Mutating a nanobody against a mycobacterial MmpS family protein

The starting design is a 125-residue nanobody that meets its target, an MmpS family protein from Mycobacteriaceae, through its CDR3 loop. Every structure here is computed, and every effect comes from a prediction of interface quality, not from an experiment.

Target sequence: MRDTFGVNGGAGSGEGNAGDTKPFHPKHITYEITGVPDGTVDANYRDENGQPHLVDGVPLPWSFTIVTTLPSMSANIVAQGSTTVHALRCRVIVDGEVRDDRNSSEYQPFIYCLVKSV

Starting nanobody: QVQLQESGGGLVQAGGSLRLSCAASGHISSLKLMGWFRQAPGKEREFVGAITVSGDYTSYADSVKDRFTISRDNAKNTVYLEMNNLKPEDTAVYYCAAGFIVSRHLVVEALYAYWGQGTQVTVSS

The predicted pose of the binder on its target:
Amino acid sequence: MRDTFGVNGGAGSGEGNAGDTKPFHPKHITYEITGVPDGTVDANYRDENGQPHLVDGVPLPWSFTIVTTLPSMSANIVAQGSTTVHALRCRVIVDGEVRDDRNSSEYQPFIYCLVKSV
Amino acid sequence: QVQLQESGGGLVQAGGSLRLSCAASGHISSLKLMGWFRQAPGKEREFVGAITVSGDYTSYADSVKDRFTISRDNAKNTVYLEMNNLKPEDTAVYYCAAGFIVSRHLVVEALYAYWGQGTQVTVSS
């Protein structure tokens, strides 16, 4: 069998982004949005290609995980709650580490979480 | 997926006028917001103004209120920035920006998913 574990996913070796220590390591980025009360949210996040991706009217709580090999990718999410929502929380989690975590309380709350470089 | 193309920048004397245009193309059916930001040399990019695609709402930075007007041509998917009584401090690269989400937080750059390349405006004293 030519499919050997770890051949393409080795840790701590090889080359990668300038200034990064994780060459050849796909990064798992999770976007999370929760609301009070539950309702819906419109959200725009950076996908695995670094491009904007809209999810429209999705139920809270919402989360989504991408896997990217892009060097130095920004991981951003922006969200606007429906009329019934009065609080939002967002998180961006990169390889299990919470990199941004914010709360917003207002009528039709707007929230964003930003990670400049993953 | 969405391309924004600015035009109309240039050199103008203080007190003069200039009109910038931003044409949106590509997969534009989901856009709900278009706006303008500017960046002077050595400064952070700042909000200038925005308009909803529906045309129901416009907002302006205090520094340009009463001198700048944003309008939209729905048939051409084009937003305009009419700049009057220009001052040397208006010298900057002006960027068109567009987003999918309308929010009262129009100054927040993260709200805008797409950005143009910018057009230079230079106001001589």

Residues are numbered sequentially along each chain, without an antibody scheme. The CDR3 lies across the target's strands. The binder's Phe100 and Ile101 cover a patch that includes the target's Asn44, Leu54 and Val78, while its Ser103, His105, Val108 and Leu111 gather around the target's Phe110. Its Arg104 and His105 reach Glu106 in a target loop, and its Ala113 and Tyr114 rest on the target's Pro52. Each variant is made from the best design so far, the incumbent, and compared with it.

The first variant, F100K, is expected to be a much weaker binder. The binder's Phe100 lies against the target's Asn44 and Leu54, and with lysine there the model cannot place the nanobody reliably. A flexible, charged chain is probably a poor substitute for a flat ring on this uncharged patch.

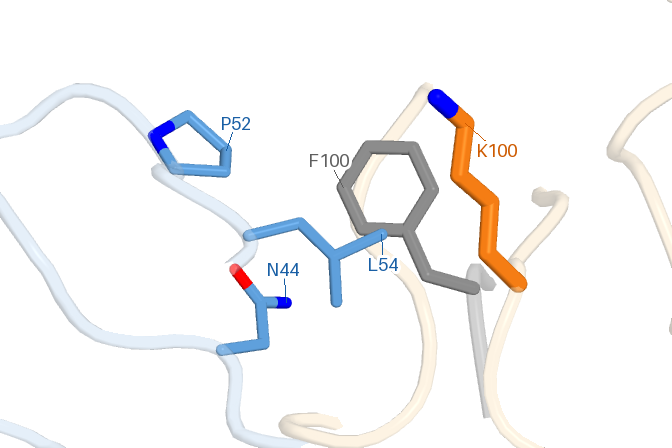
F100K near the target's Asn44, Pro52 and Leu54, with the old side chain in gray, the new one in orange and target residues in blue. Only one of the repeated predictions is pictured each time, with dashes for its possible hydrogen bonds; only those that persist from model to model count as bonds in the text.

H105G scores far below the incumbent. The binder's His105 hydrogen-bonds to the target's Glu106 and packs against both it and Phe110. Glycine has no side chain for either job and may also loosen the loop, and no dependable pose emerges.

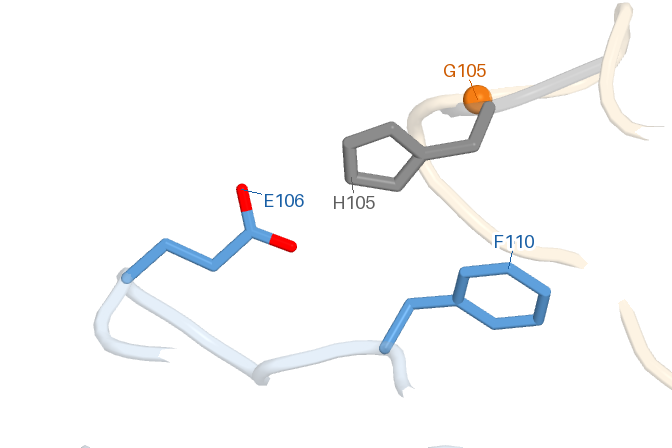
H105G laid onto the incumbent's pose, beside the target's Glu106 and Phe110.

A113G is expected to reduce affinity. The methyl group of the binder's Ala113 sits against the target's Pro52, and without it the placement becomes uncertain. The loss of a small hydrophobic contact, added backbone freedom, or both could be responsible.

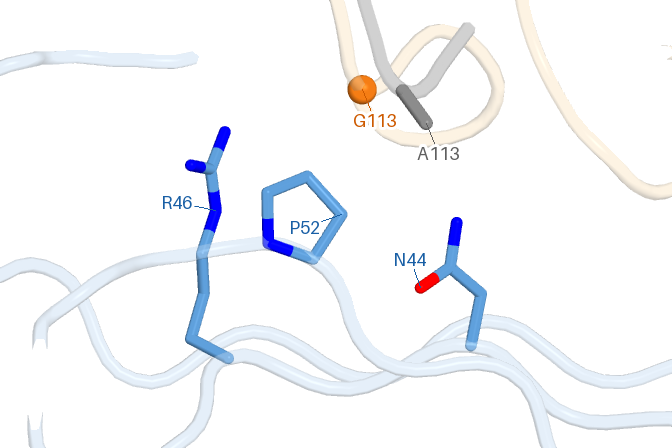
A113G with the target's Asn44, Arg46 and Pro52.

With H105R, the modelled interface deteriorates. Arginine might seem a natural partner for the target's Glu106, yet it only grazes that residue and leaves Phe110. The binder's neighboring Arg104 also loses its salt bridge to Glu106 and its hydrogen bond to the backbone of the target's Tyr107.

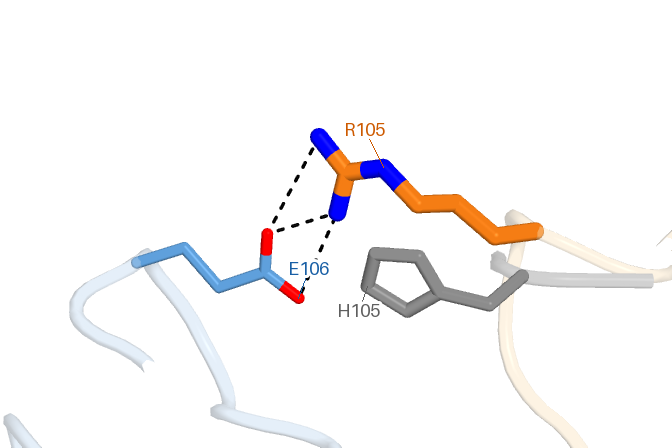
H105R near the target's Glu106, with the incumbent laid onto the variant's pose.

H105K likewise scores below the incumbent. Lysine keeps the packing on the target's Phe110 but gives up the hydrogen bond to Glu106. Positive charge is evidently no replacement for histidine, whose compact ring can serve both partners at once.

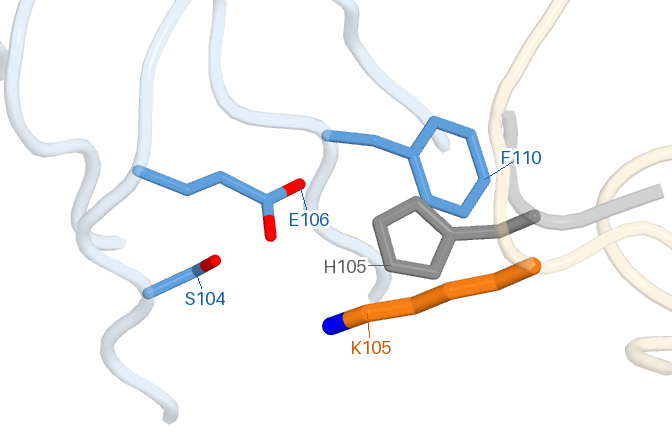
H105K with the target's Ser104, Glu106 and Phe110.

S103A is expected to reduce affinity sharply. The binder's Ser103 touches the target's Phe110, and removing just its hydroxyl leaves no trustworthy pose. That contact hardly explains so large an effect, though the hydroxyl may help shape the loop.

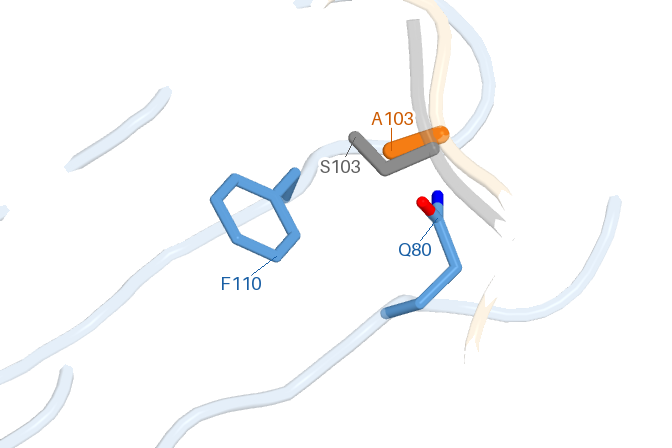
S103A laid onto the incumbent's pose, near the target's Gln80 and Phe110.

With I101F, the modelled interface improves. The binder's Ile101 packs against the target's Asp42, Ala43, Val78 and Gln80, and phenylalanine keeps all of these while reaching Asn44 and Leu54. The backbone of the binder's Val102 also gains a hydrogen bond to Gln80, and Arg104 packs against the target's Glu106. The broader ring seems to cover this stretch of sheet more fully. I101F becomes the incumbent.

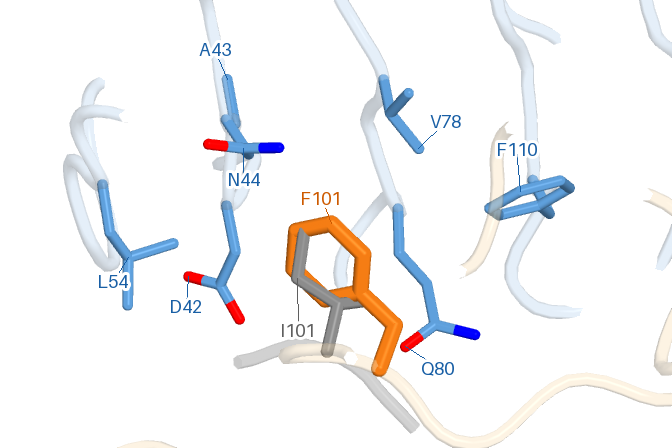
I101F among the target's Asp42, Ala43, Asn44, Leu54, Val78, Gln80 and Phe110.

F100K, now made alongside Phe101, scores far below the new incumbent. The packing of the binder's Phe100 on the target's Asn44 and Leu54 again gives way to an unreliable pose, so the ring next door apparently cannot compensate.

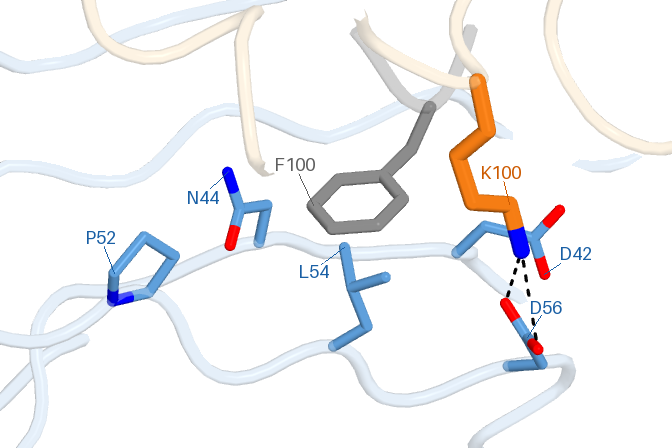
F100K with the target's Asp42, Asn44, Pro52, Leu54 and Asp56.

R104K leaves predicted affinity about the same. Lysine loses the arginine's packing against the target's Glu106 but preserves the salt bridge, which suggests that charge matters more than shape here. The incumbent keeps Arg104.

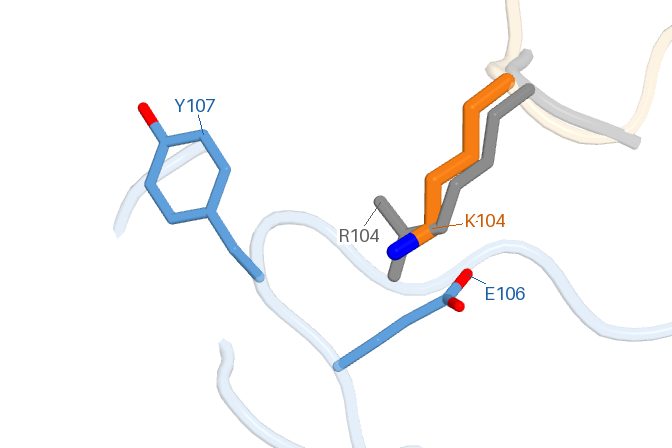
R104K beside the target's Glu106 and Tyr107.

A110E is expected to enhance affinity. The binder's Ala110 touches the target's Tyr112 and Leu114, whereas glutamate keeps only Leu114. Other contacts shift: the binder's Phe101 gains the target's Phe110, His105 gains Tyr112, and Leu111 gains Val78. Meanwhile, the binder's Phe101 leaves Leu54, Val108 leaves Tyr112, and Val102 loses its hydrogen bond. The target's Lys116 is nearby, but no salt bridge appears, so the benefit may come from the loop settling differently. A110E joins I101F in the incumbent.

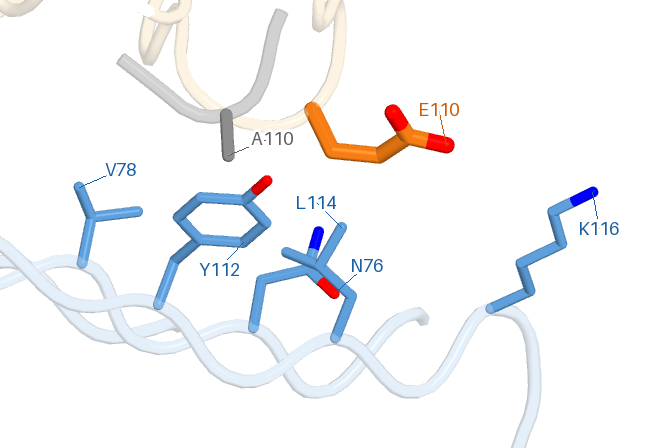
A110E with the target's Asn76, Val78, Tyr112, Leu114 and Lys116.

H105L is expected to be a far weaker binder. Leucine still packs on the target's Phe110, but it cannot hydrogen-bond to Glu106 and loses Tyr112. A new hydrogen bond from the binder's Gln1 to the backbone of the target's Pro52 does not make up for this. Hydrophobic bulk appears to fill only part of histidine's role.

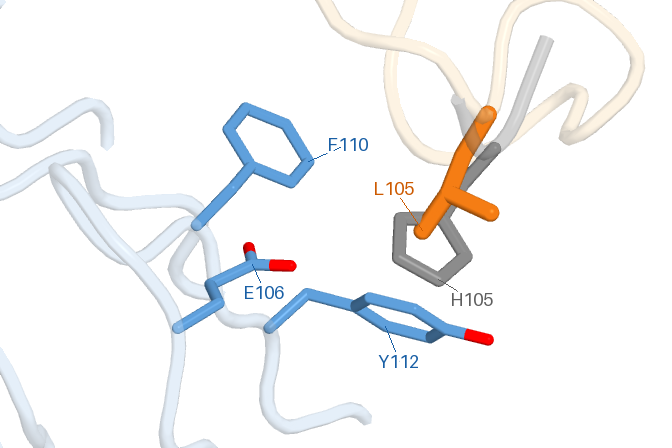
H105L with the target's Glu106, Phe110 and Tyr112.

The modelled interface deteriorates markedly with S30D, a mutation in CDR1. The binder's Ser30 only brushes the target's Leu54, while aspartate presses against it, placing a charge on a hydrophobic side chain at a likely cost in lost hydration. CDR3 contacts also change: some are gained, but the binder's His105 and Leu111 both lose the target's Tyr112, and Leu111 loses Val78.

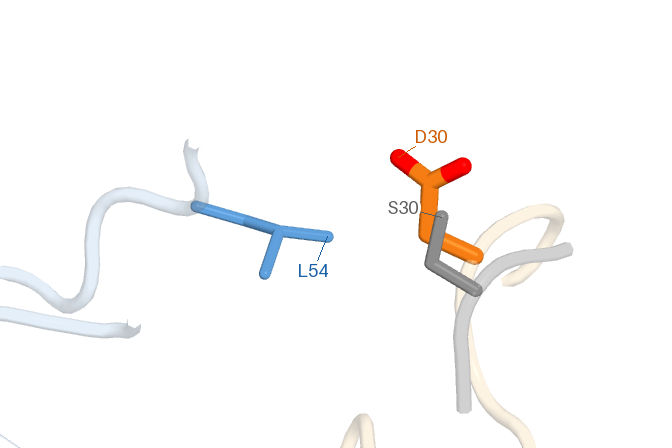
S30D next to the target's Leu54.

F101D is expected to reduce affinity greatly. The binder's Phe101 spans the target's Asp42 to Asn44, Val78 to Gln80, and Phe110, but aspartate makes only glancing contact with Gln80. The pose shifts, with the binder's Phe100 moving into the vacated patch, while Ser103, His105 and Ala113 lose contacts. A short acid probably suits neither the nonpolar surface nor the negative charge of the target's Asp42.

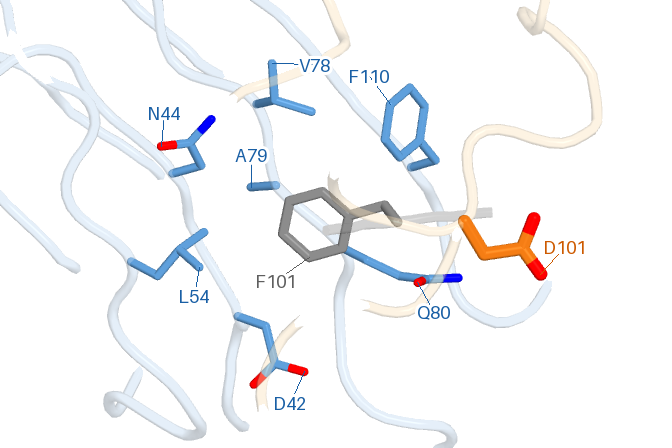
F101D with the target's Asp42, Asn44, Leu54, Val78, Ala79, Gln80 and Phe110.

L111Y scores far below the incumbent. Tyrosine retains the contacts of the binder's Leu111 with the target's Val78, Phe110 and Tyr112, and adds packing and a backbone hydrogen bond with the target's Ile111. However, the binder's His105 loses both aromatic partners, and Phe101 loses the target's Ala79. The larger ring may crowd its neighbors, a reminder that extra contacts at one position can cost more elsewhere.

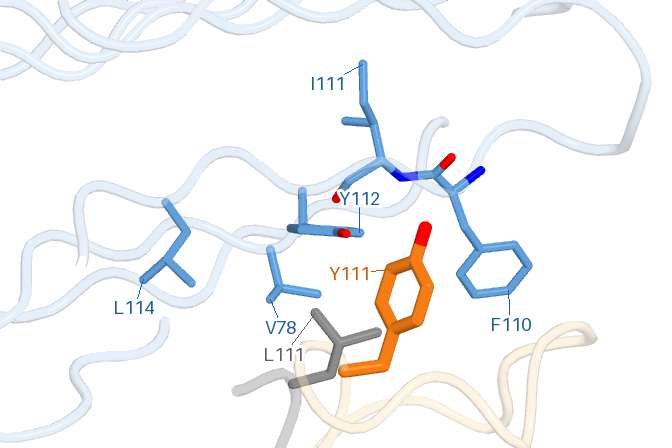
L111Y among the target's Val78, Phe110, Ile111, Tyr112 and Leu114.

L111M is expected to give a weaker binder. Methionine touches the same target residues as leucine, but the binder's His105 loses its hydrogen bond to the target's Glu106. Leucine's compact, branched shape may hold the surrounding loop in place better.

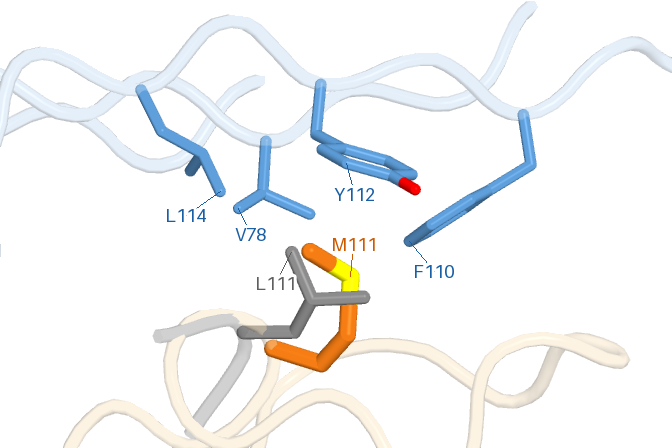
L111M with the target's Val78, Phe110, Tyr112 and Leu114.

With S103E, the modelled interface deteriorates severely. Glutamate still packs against the target's Phe110, yet the hydrogen bond between the binder's His105 and the target's Glu106 disappears. Since alanine also fares badly, this position may need a side chain that is both small and polar.

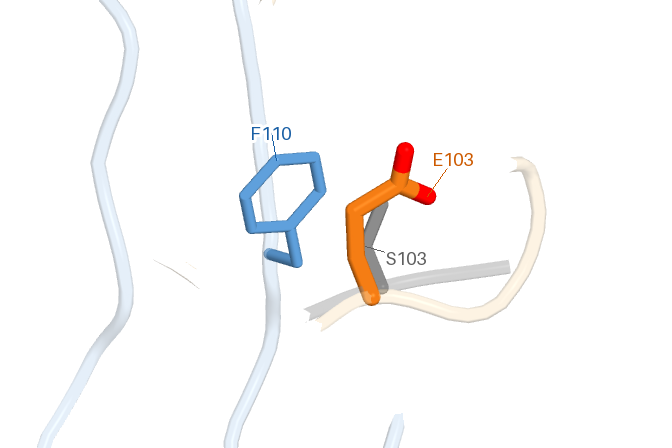
S103E against the target's Phe110.

The best design overall carries I101F and A110E. It has a confidently predicted interface and scores far above the starting nanobody.

Final nanobody: QVQLQESGGGLVQAGGSLRLSCAASGHISSLKLMGWFRQAPGKEREFVGAITVSGDYTSYADSVKDRFTISRDNAKNTVYLEMNNLKPEDTAVYYCAAGFFVSRHLVVEELYAYWGQGTQVTVSS

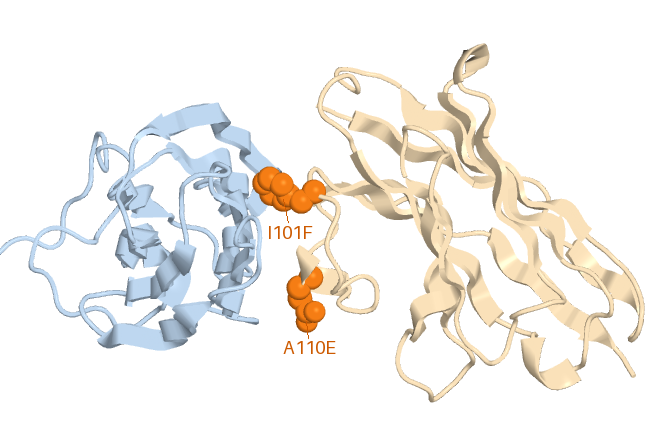
The final complex, with the target in pale blue, the binder in pale orange and the side chains changed by I101F and A110E as orange spheres.

Against this target, the predictions favor a CDR3 that lays aromatic rings on the strands, with phenylalanine at binder position 100 on the target's Asn44 and Leu54, and another at 101 reaching from Asp42 across Val78 to Phe110. Around the target's Phe110 and Tyr112 they favor a precise fit: serine at binder position 103, leucine at 111, and histidine at 105, where it can both pack and hydrogen-bond to the target's Glu106. Either arginine or lysine at 104 supplies the salt bridge to that glutamate. Glutamate is preferred to alanine at binder position 110, and alanine to glycine at 113. They disfavor lysine at 100, aspartate at 101 or 30, and replacements at 103 or 111 that disturb the binder's His105, even when the new side chain keeps or adds contacts of its own.